# Redesigning a minibinder against a DUF4304 protein

The target is a DUF4304 domain-containing protein from Bacillales. Its binding site spans several helices, a patch of strand and the surrounding loops, and mixes aromatic side chains with charged ones.

Target sequence: MIGSPEINKVIRKILTPTLKENGFNKVNTRHNWASIDHCIWVVDITAVGKYFSEVTGWSPMSIHVELGIYYDFVPTENSDIKTGTKGELLPKAHQCQLPNELNCNIDQANYTRHFDNPAEVDRKDIWWIETNGSNIEEVISDIKHSFLISGLDWFRKYTDLETAFNEIEKEHNSFNKFYNAKYFAKHLNDNAKFNEYSQLLEREQKRIDSFFN

Starting minibinder, 93 residues: GGADLKSVRNYVEKQAKKIKDPKEREAVEDMVEQALHEMRVDMKQKSIPLLEQTIKNREKYLKKHPDLYPFAKLALKVRIKNLKEQIKELKAE

Predicted complex (target, then binder):
Amino acid sequence: MIGSPEINKVIRKILTPTLKENGFNKVNTRHNWASIDHCIWVVDITAVGKYFSEVTGWSPMSIHVELGIYYDFVPTENSDIKTGTKGELLPKAHQCQLPNELNCNIDQANYTRHFDNPAEVDRKDIWWIETNGSNIEEVISDIKHSFLISGLDWFRKYTDLETAFNEIEKEHNSFNKFYNAKYFAKHLNDNAKFNEYSQLLEREQKRIDSFFN
Amino acid sequence: GGADLKSVRNYVEKQAKKIKDPKEREAVEDMVEQALHEMRVDMKQKSIPLLEQTIKNREKYLKKHPDLYPFAKLALKVRIKNLKEQIKELKAE
Repeated sequence: MIGSPEINKVIRKILTPTLKENGFNKVNTRHNWASIDHCIWVVDITAVGKYFSEVTGWSPMSIHVELGIYYDFVPTENSDIKTGTKGELLPKAHQCQLPNELNCNIDQANYTRHFDNPAEVDRKDIWWIETNGSNIEEVISDIKHSFLISGLDWFRKYTDLETAFNEIEKEHNSFNKFYNAKYFAKHLNDNAKFNEYSQLLEREQKRIDSFFN
Repeated sequence: GGADLKSVRNYVEKQAKKIKDPKEREAVEDMVEQALHEMRVDMKQKSIPLLEQTIKNREKYLKKHPDLYPFAKLALKVRIKNLKEQIKELKAE
């Protein structure tokens, strides 16, 4: 049975050099950061794990690749964001204001056709990893390909702050949307929207407090 | 309306930190992290059949694990409700 060390070796061999070439100057195999203007670009390589495997039937070492853009002018309410030795923020993708993911570009049907649900057979948000490790290099090579053909364009597009703000404003109304939109409006000097989102955020906070109490 | 992922994460993480036994707290925190990861996978899902399967899987998990902490049961029930709303919105498009 293959384990995380074997997968990590292949990540460091095939994917990590490409990340470094594209500005990810802080790399730690599964968690990778690039600092660009007001942004921290985040690439996280996450095993789906035992819980997902138990409920779905995917191999527990199967890979989901999360992307995130963290904007330095949005204050964190959560003190759990890691910092490096120089005080730099090292957020996980899920702690970022704009999340995304990479998609599989290879045909996985040989590994997934056992699923009864055709949507599981055909899903592209997870790469299947064989327990014997036979497909690790193919999977990591496709992750690298997906990063190059789509991930980079997504990172570059949403480094533009007006483009990012417009995207946030299109999200479904939520505490997270109002919080992020408030601080984008503040940074972009849009006082009307700052006041609007501040009011929406206060109302949503009260609703959430009532729901959980 | 339910609560968004950030609100659910904050609630669950706060409750898990209250567990006094370090071994039990670590095991629960690991389970919480994996469950939150599953929720993030679901957020971007537009496939109604996958979302329906996810609801079934979570309902089965609740039945299989009746000894979950009350906060964990609540979080899963909230997520099931949110998945149903997500399906409803997709069907209306």

All structures and binding effects described here are computed, and none is measured. Each design is made from the template, meaning the best design so far, and is compared with it. Changes always refer to binder residues.

## The binder's N-terminus and first helix

Y11F is predicted to be strongly deleterious. In the template, Y11 on binder helix 1 rests against target F212, but with phenylalanine there the complex has no reliable modelled arrangement. The ring is retained, so that contact does not explain the loss. The hydroxyl may matter to the binder's own structure.

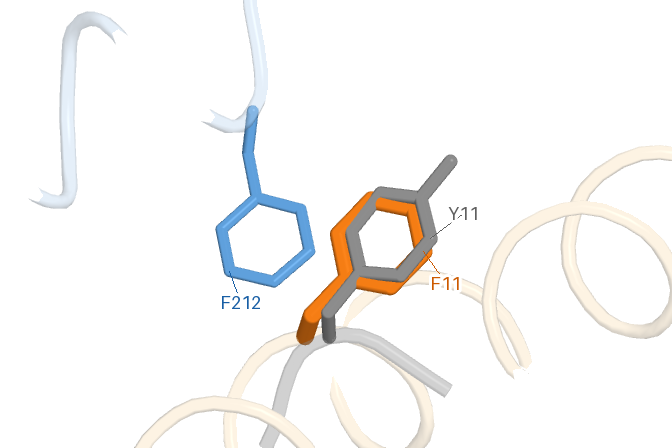
Y11F beside target F212, with the old side chain in gray, the new one in orange and the target in blue. Here and below, any dashes link polar atoms that lie close in one sampled model; the text follows the consensus of the predictions, so the two can differ.

With R9D, the modelled interaction gets much weaker. R9, also on binder helix 1, only grazes target H94, yet the aspartate variant cannot be placed on the target with confidence. So faint a contact explains little. Reversing the charge may be unfavorable on a helix that passes the target's acidic E77 and D80.

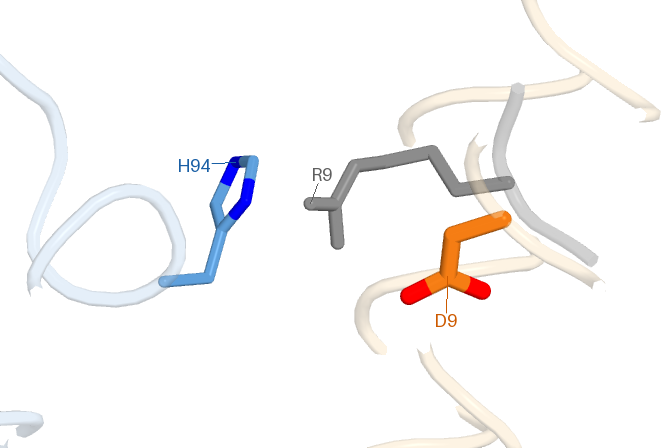
R9D and target H94.

K6Y is expected to hurt. Binder K6, on helix 1, forms a salt bridge with target E77 and lies against target F175, whereas the tyrosine touches target N176. The binder shifts: its A3 and M31 reach target F211 and Y51, but its D4 approaches the like charge of target E204. Binder H37, R40 and V41 also lose their packing with target T46, H94 and H64, respectively. The lost charge pair and the loosening of helix 2 probably outweigh the gains.

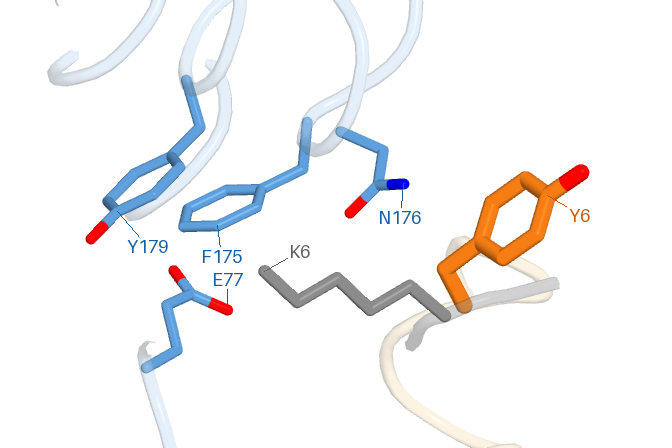
K6Y among target E77, F175, N176 and Y179.

D4V makes the modelled interaction far weaker. In the binder's N-terminal loop, D4 sits against target S174 and hydrogen bonds to the backbone of target F175 and N176. A short carboxylate suits the exposed backbone amides at the start of a helix. A valine side chain cannot accept such bonds, which may be why no dependable binding mode emerges.

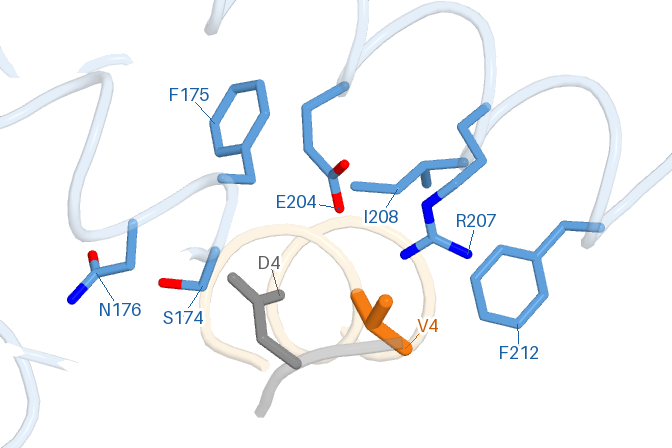
D4V laid onto the template's pose, with target S174, F175, N176, E204, R207, I208 and F212.

The combination of G1I, E13K and E89R is predicted to be highly deleterious. In the template, the binder's terminal G1 brushes target R207, and its E89 on helix 4 brushes target H172. Binder E13 on helix 1 lies near target D80, so a lysine could in principle turn repulsion into attraction. The design's placement is nevertheless uncertain, and the cost cannot be assigned to any one change.

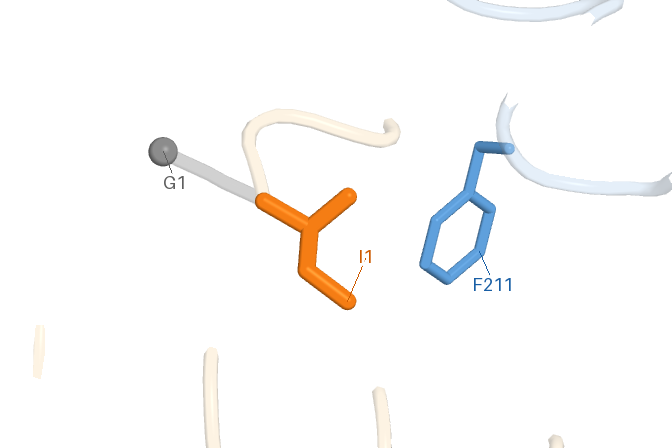
G1I and target F211.

Y11R is expected to hurt badly. The packing of binder Y11 against target F212 gives way to a poorly defined complex. Arginine can stack on aromatic rings, but it is flexible and charged. Taken with Y11F, this suggests that neither a bare ring nor a long polar side chain substitutes for tyrosine.

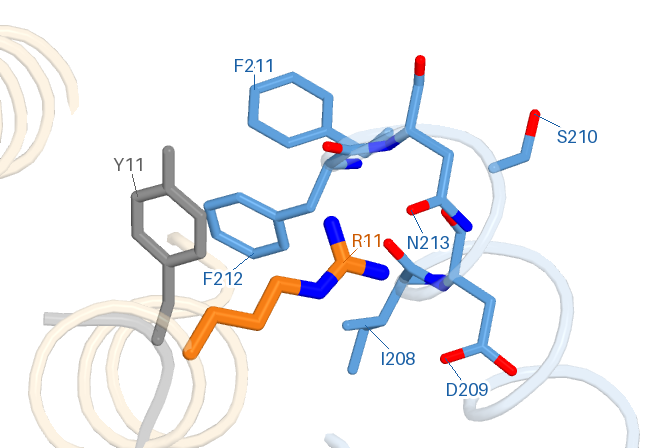
Y11R laid onto the template's pose, with target residues I208 through N213.

## The central face and its flanks

Together, Y11R, H37Y and E38M greatly weaken the modelled interaction. On helix 2 of the template, H37 nestles against target T46, V48 and H64 and hydrogen bonds to that histidine, while binder E38 lies along target Y51 and F52. The variant has no trustworthy pose from which to read new contacts. Y11R is already damaging alone, so this design says little about the other two changes.

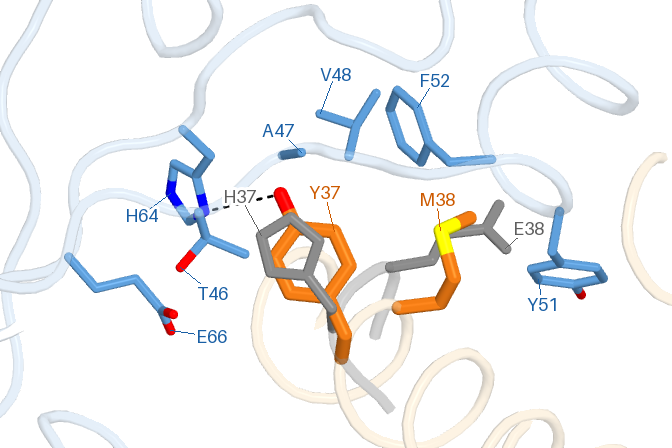
H37Y and E38M with target T46, V48, Y51, F52, H64 and E66.

A design carrying Y11F, P49L and L74Y is predicted to be severely deleterious. Binder Y11 and L74, the latter on helix 4, both touch target F212 in the template. The backbone of binder P49 on helix 3 hydrogen bonds to target N117. After the changes, the binder finds no convincing position. Y11F could account for that by itself, leaving the other two effects unresolved.

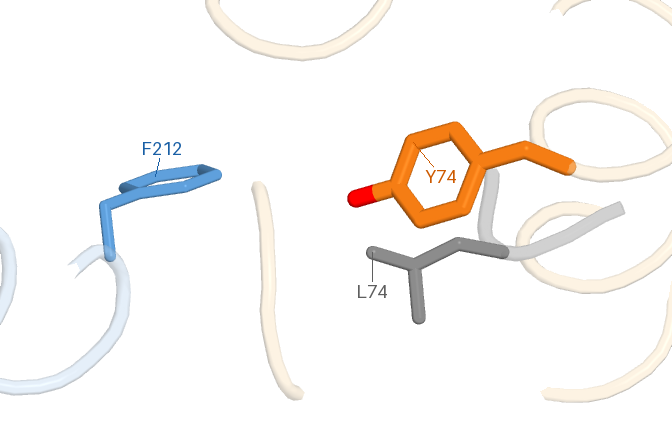
L74Y beside target F212.

Q34Y, E38W and L50R are jointly expected to hurt a great deal. Binder Q34 on helix 2 contacts target Y51 and hydrogen bonds to its backbone, and binder E38 meets target Y51 and F52. On helix 3, binder L50 leans on target A119, E120 and R123. No clear docking survives. Two large rings may crowd target Y51, or the arginine may be repelled by target R123, but the design cannot separate these possibilities.

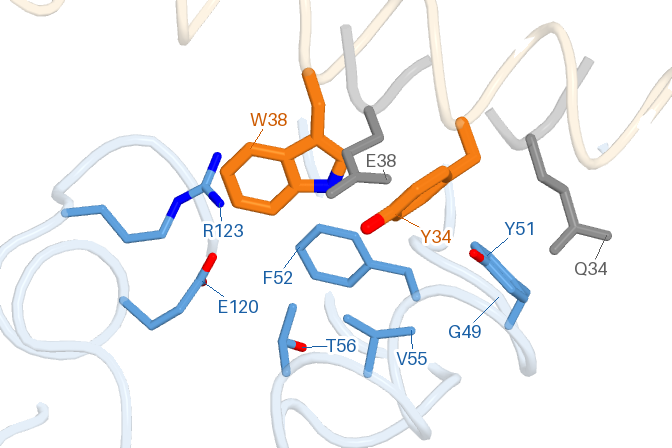
E38W and Q34Y with target G49, Y51, F52, V55, T56, E120 and R123.

The modelled interaction gets much weaker with N57W. Binder N57 on helix 3 touches target V55, and the tryptophan variant has no well-defined position on the target. A hydrophobic neighbor does not guarantee room for a large ring, and the indole may simply be too bulky here.

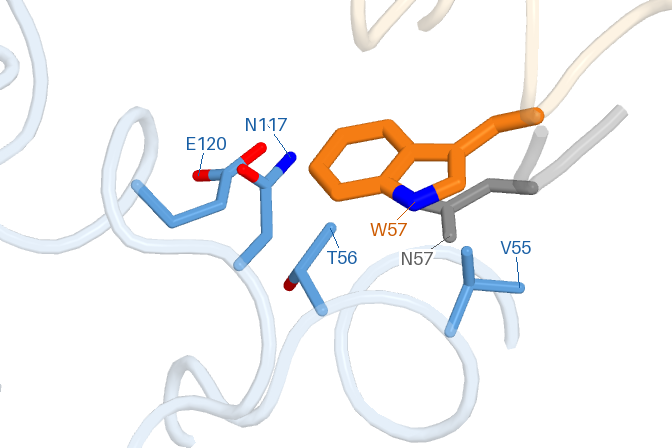
N57W among target V55, T56, N117 and E120.

Combining R40L, N57Y and E89K is predicted to be strongly deleterious. Binder R40 on helix 2 makes a salt bridge with target E66 and lies against target H94. Binder N57 meets target V55, while binder E89 hardly reaches target H172. Leucine cannot keep the salt bridge, and tyrosine again puts a ring at position 57. Either could explain why this complex is unresolved, though no change is isolated.

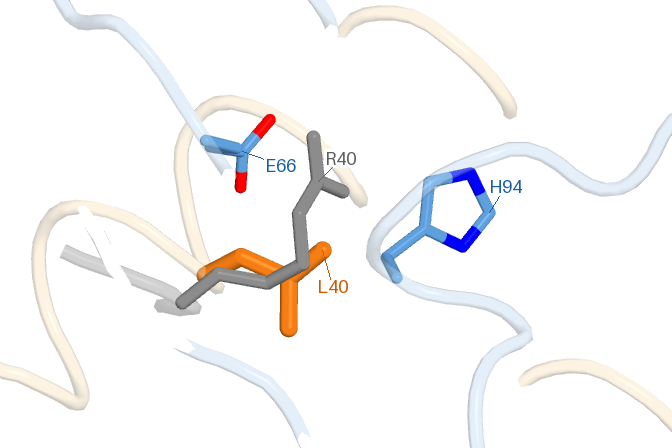
R40L with target E66 and H94.

Y11D is expected to hurt severely. Aspartate replaces the binder ring that meets target F212 with a short, charged group, and no credible pose remains. Three chemically different replacements now fare badly here, suggesting that the position needs tyrosine's ring and hydroxyl together. The starting design is still the template.

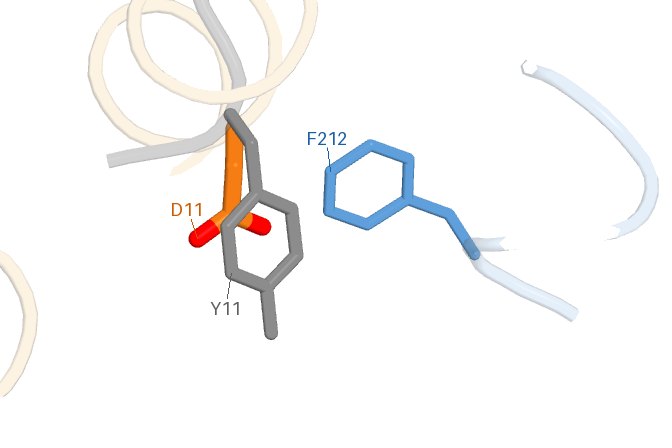
Y11D beside target F212.

## Around target Y51 and the neighboring strands

A35V is predicted to be beneficial, and this design becomes the template. On binder helix 2, A35 only skims target Y51, whereas valine packs against it. A modest gain in nonpolar bulk plausibly fills the space beside the ring.

The binder also shifts. Its R9 now contacts and hydrogen bonds to target H94, and its K6 adds packing against target E77. In exchange, binder K17 loses a salt bridge to target D80, and binder H37 and E38 lose their packing with target T46 and Y51, respectively. The benefit may therefore reflect the new seating as well as the local contact.

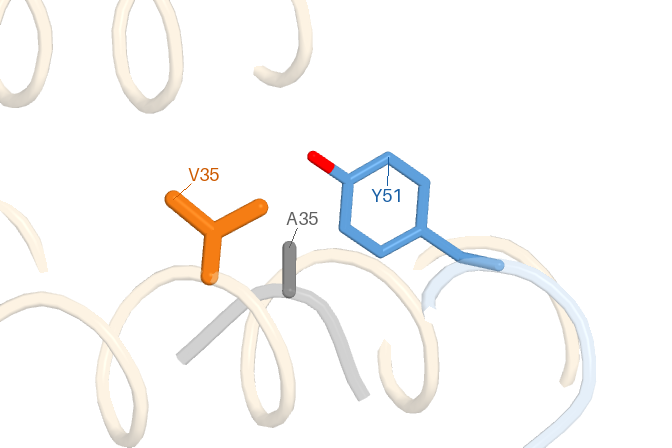
A35V and target Y51.

With Y61R, the modelled interaction becomes far weaker. In the new template, Y61 on binder helix 3 spreads across target Y51, E54 and V55. Arginine could in principle pair with target E54, but the variant cannot be positioned reliably. A broad, rigid ring probably covers this partly nonpolar patch better, and the template keeps its tyrosine.

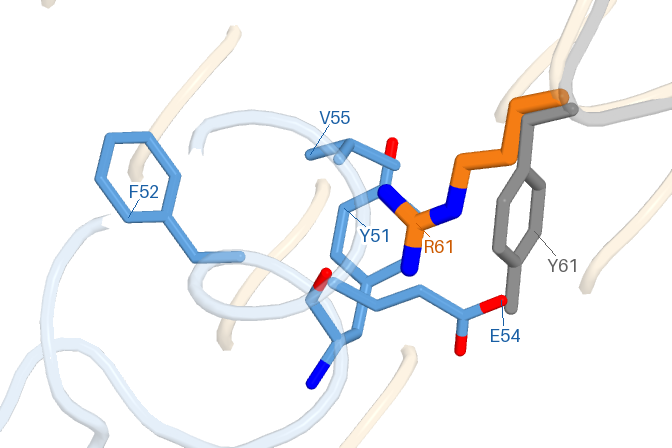
Y61R laid onto the template's pose, with target Y51, F52, E54 and V55.

Together, Q34E, H37F and Y69P make the modelled interaction much stronger, and all three enter the template. Beforehand, binder H37 touches and hydrogen bonds to target H64 and E66. Phenylalanine gives up those bonds and settles against target T46, V48, F52 and H64, a largely nonpolar surface that seems to suit it. Binder Q34 contacts target G49 and Y51 and bonds to the backbone of target Y51 and F52. Glutamate keeps both interactions with Y51. Binder position 69 lies in a loop and has no lasting target contact as either residue, though proline may stiffen that loop.

Elsewhere, binder E38 gains a hydrogen bond to target Y51, and binder K44 loses one to target N100. Binder K6 trades its packing and salt bridge with target E77 for contacts with target N176 and Y179. The fit of the phenylalanine is an appealing explanation, but the gain can only be credited to the three changes as a set.

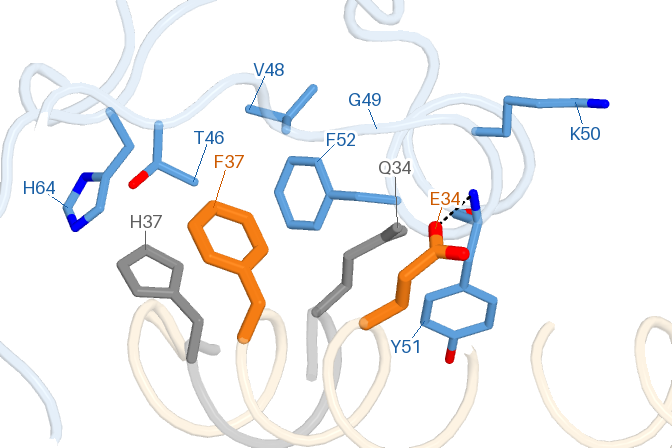
Q34E and H37F with target T46, V48, G49, K50, Y51, F52 and H64.

## Binder helix 2 and its adjoining loops

I19V is expected to help, and is carried into the template. Neither isoleucine nor valine makes steady contact with the target from this loop after binder helix 1. The new contact appears elsewhere, between binder M43 and target E120. Trimming the side chain may adjust how the binder's helices sit, but the contacts give no direct explanation.

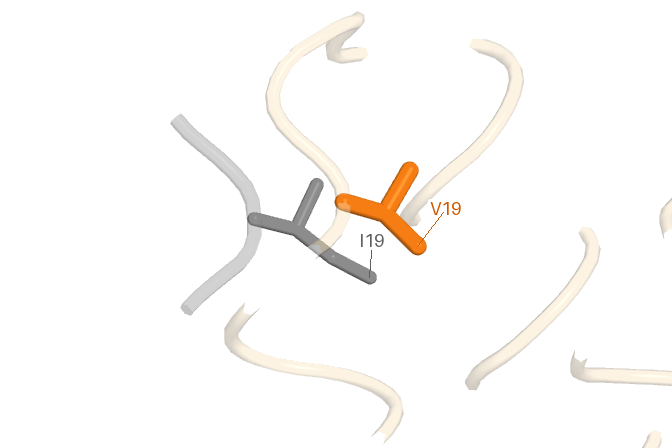
I19V, with no target residue near enough to be drawn.

The reversion V35A is predicted to be strongly deleterious, so valine stays. In this template, binder V35 makes only light contact with target Y51, and alanine makes no persistent target contact at all. Farther along, binder M43 loses its packing against target A119 and E120, while binder D42 gains a salt bridge with target R123. The new charge pair apparently does not compensate. Valine outperforms alanine in two backgrounds, and its light contact here suggests that it also helps seat helix 2.

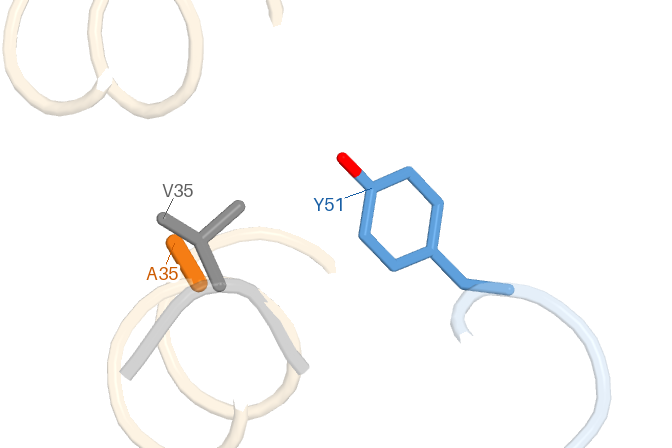
V35A and target Y51.

## The whole interface

The best design overall carries I19V, Q34E, A35V, H37F and Y69P. Its predicted interaction is much stronger than that of the starting design, and its interface is modelled with confidence.

Final sequence: GGADLKSVRNYVEKQAKKVKDPKEREAVEDMVEEVLFEMRVDMKQKSIPLLEQTIKNREKYLKKHPDLPPFAKLALKVRIKNLKEQIKELKAE

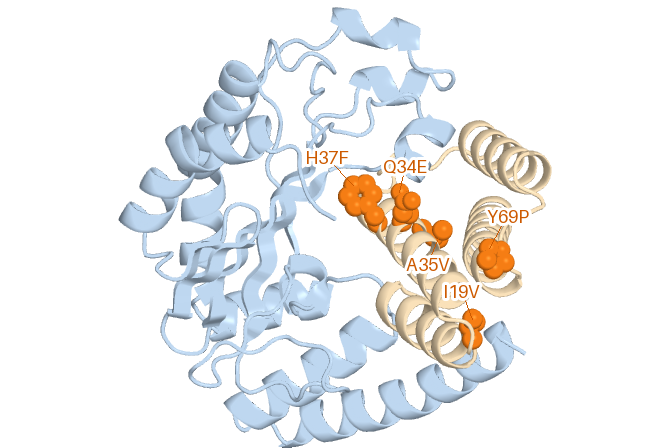
The final complex, with the target in pale blue, the binder in pale orange and the side chains that differ from the start as orange spheres.

At the center of the site, the predictions favor a binder that surrounds target Y51 and covers the adjacent strands. Valine is preferred to alanine at binder position 35, and tyrosine to arginine at 61. Binder F37 lies on target T46, V48, F52 and H64, while binder E34 hydrogen bonds to the backbone of target K50 and Y51. These two are supported as a set with binder P69. Binder E38 bonds to target Y51, binder R40 pairs with target E66, and binder M43 covers target A119, E120 and R123, although none of these three is tested alone. Away from the interface, valine is favored at binder position 19.

At the binder's N-terminal end, the predictions favor keeping D4 for its hydrogen bonds to the target backbone, K6 near target E77 and F175, R9 beside target H94, and Y11 against target F212. They argue against valine at binder position 4, tyrosine at 6, a reversed charge at 9, tryptophan at 57 and even a conservative replacement of Y11. Overall, they favor preserving these anchors and making modest adjustments of shape in and around helix 2.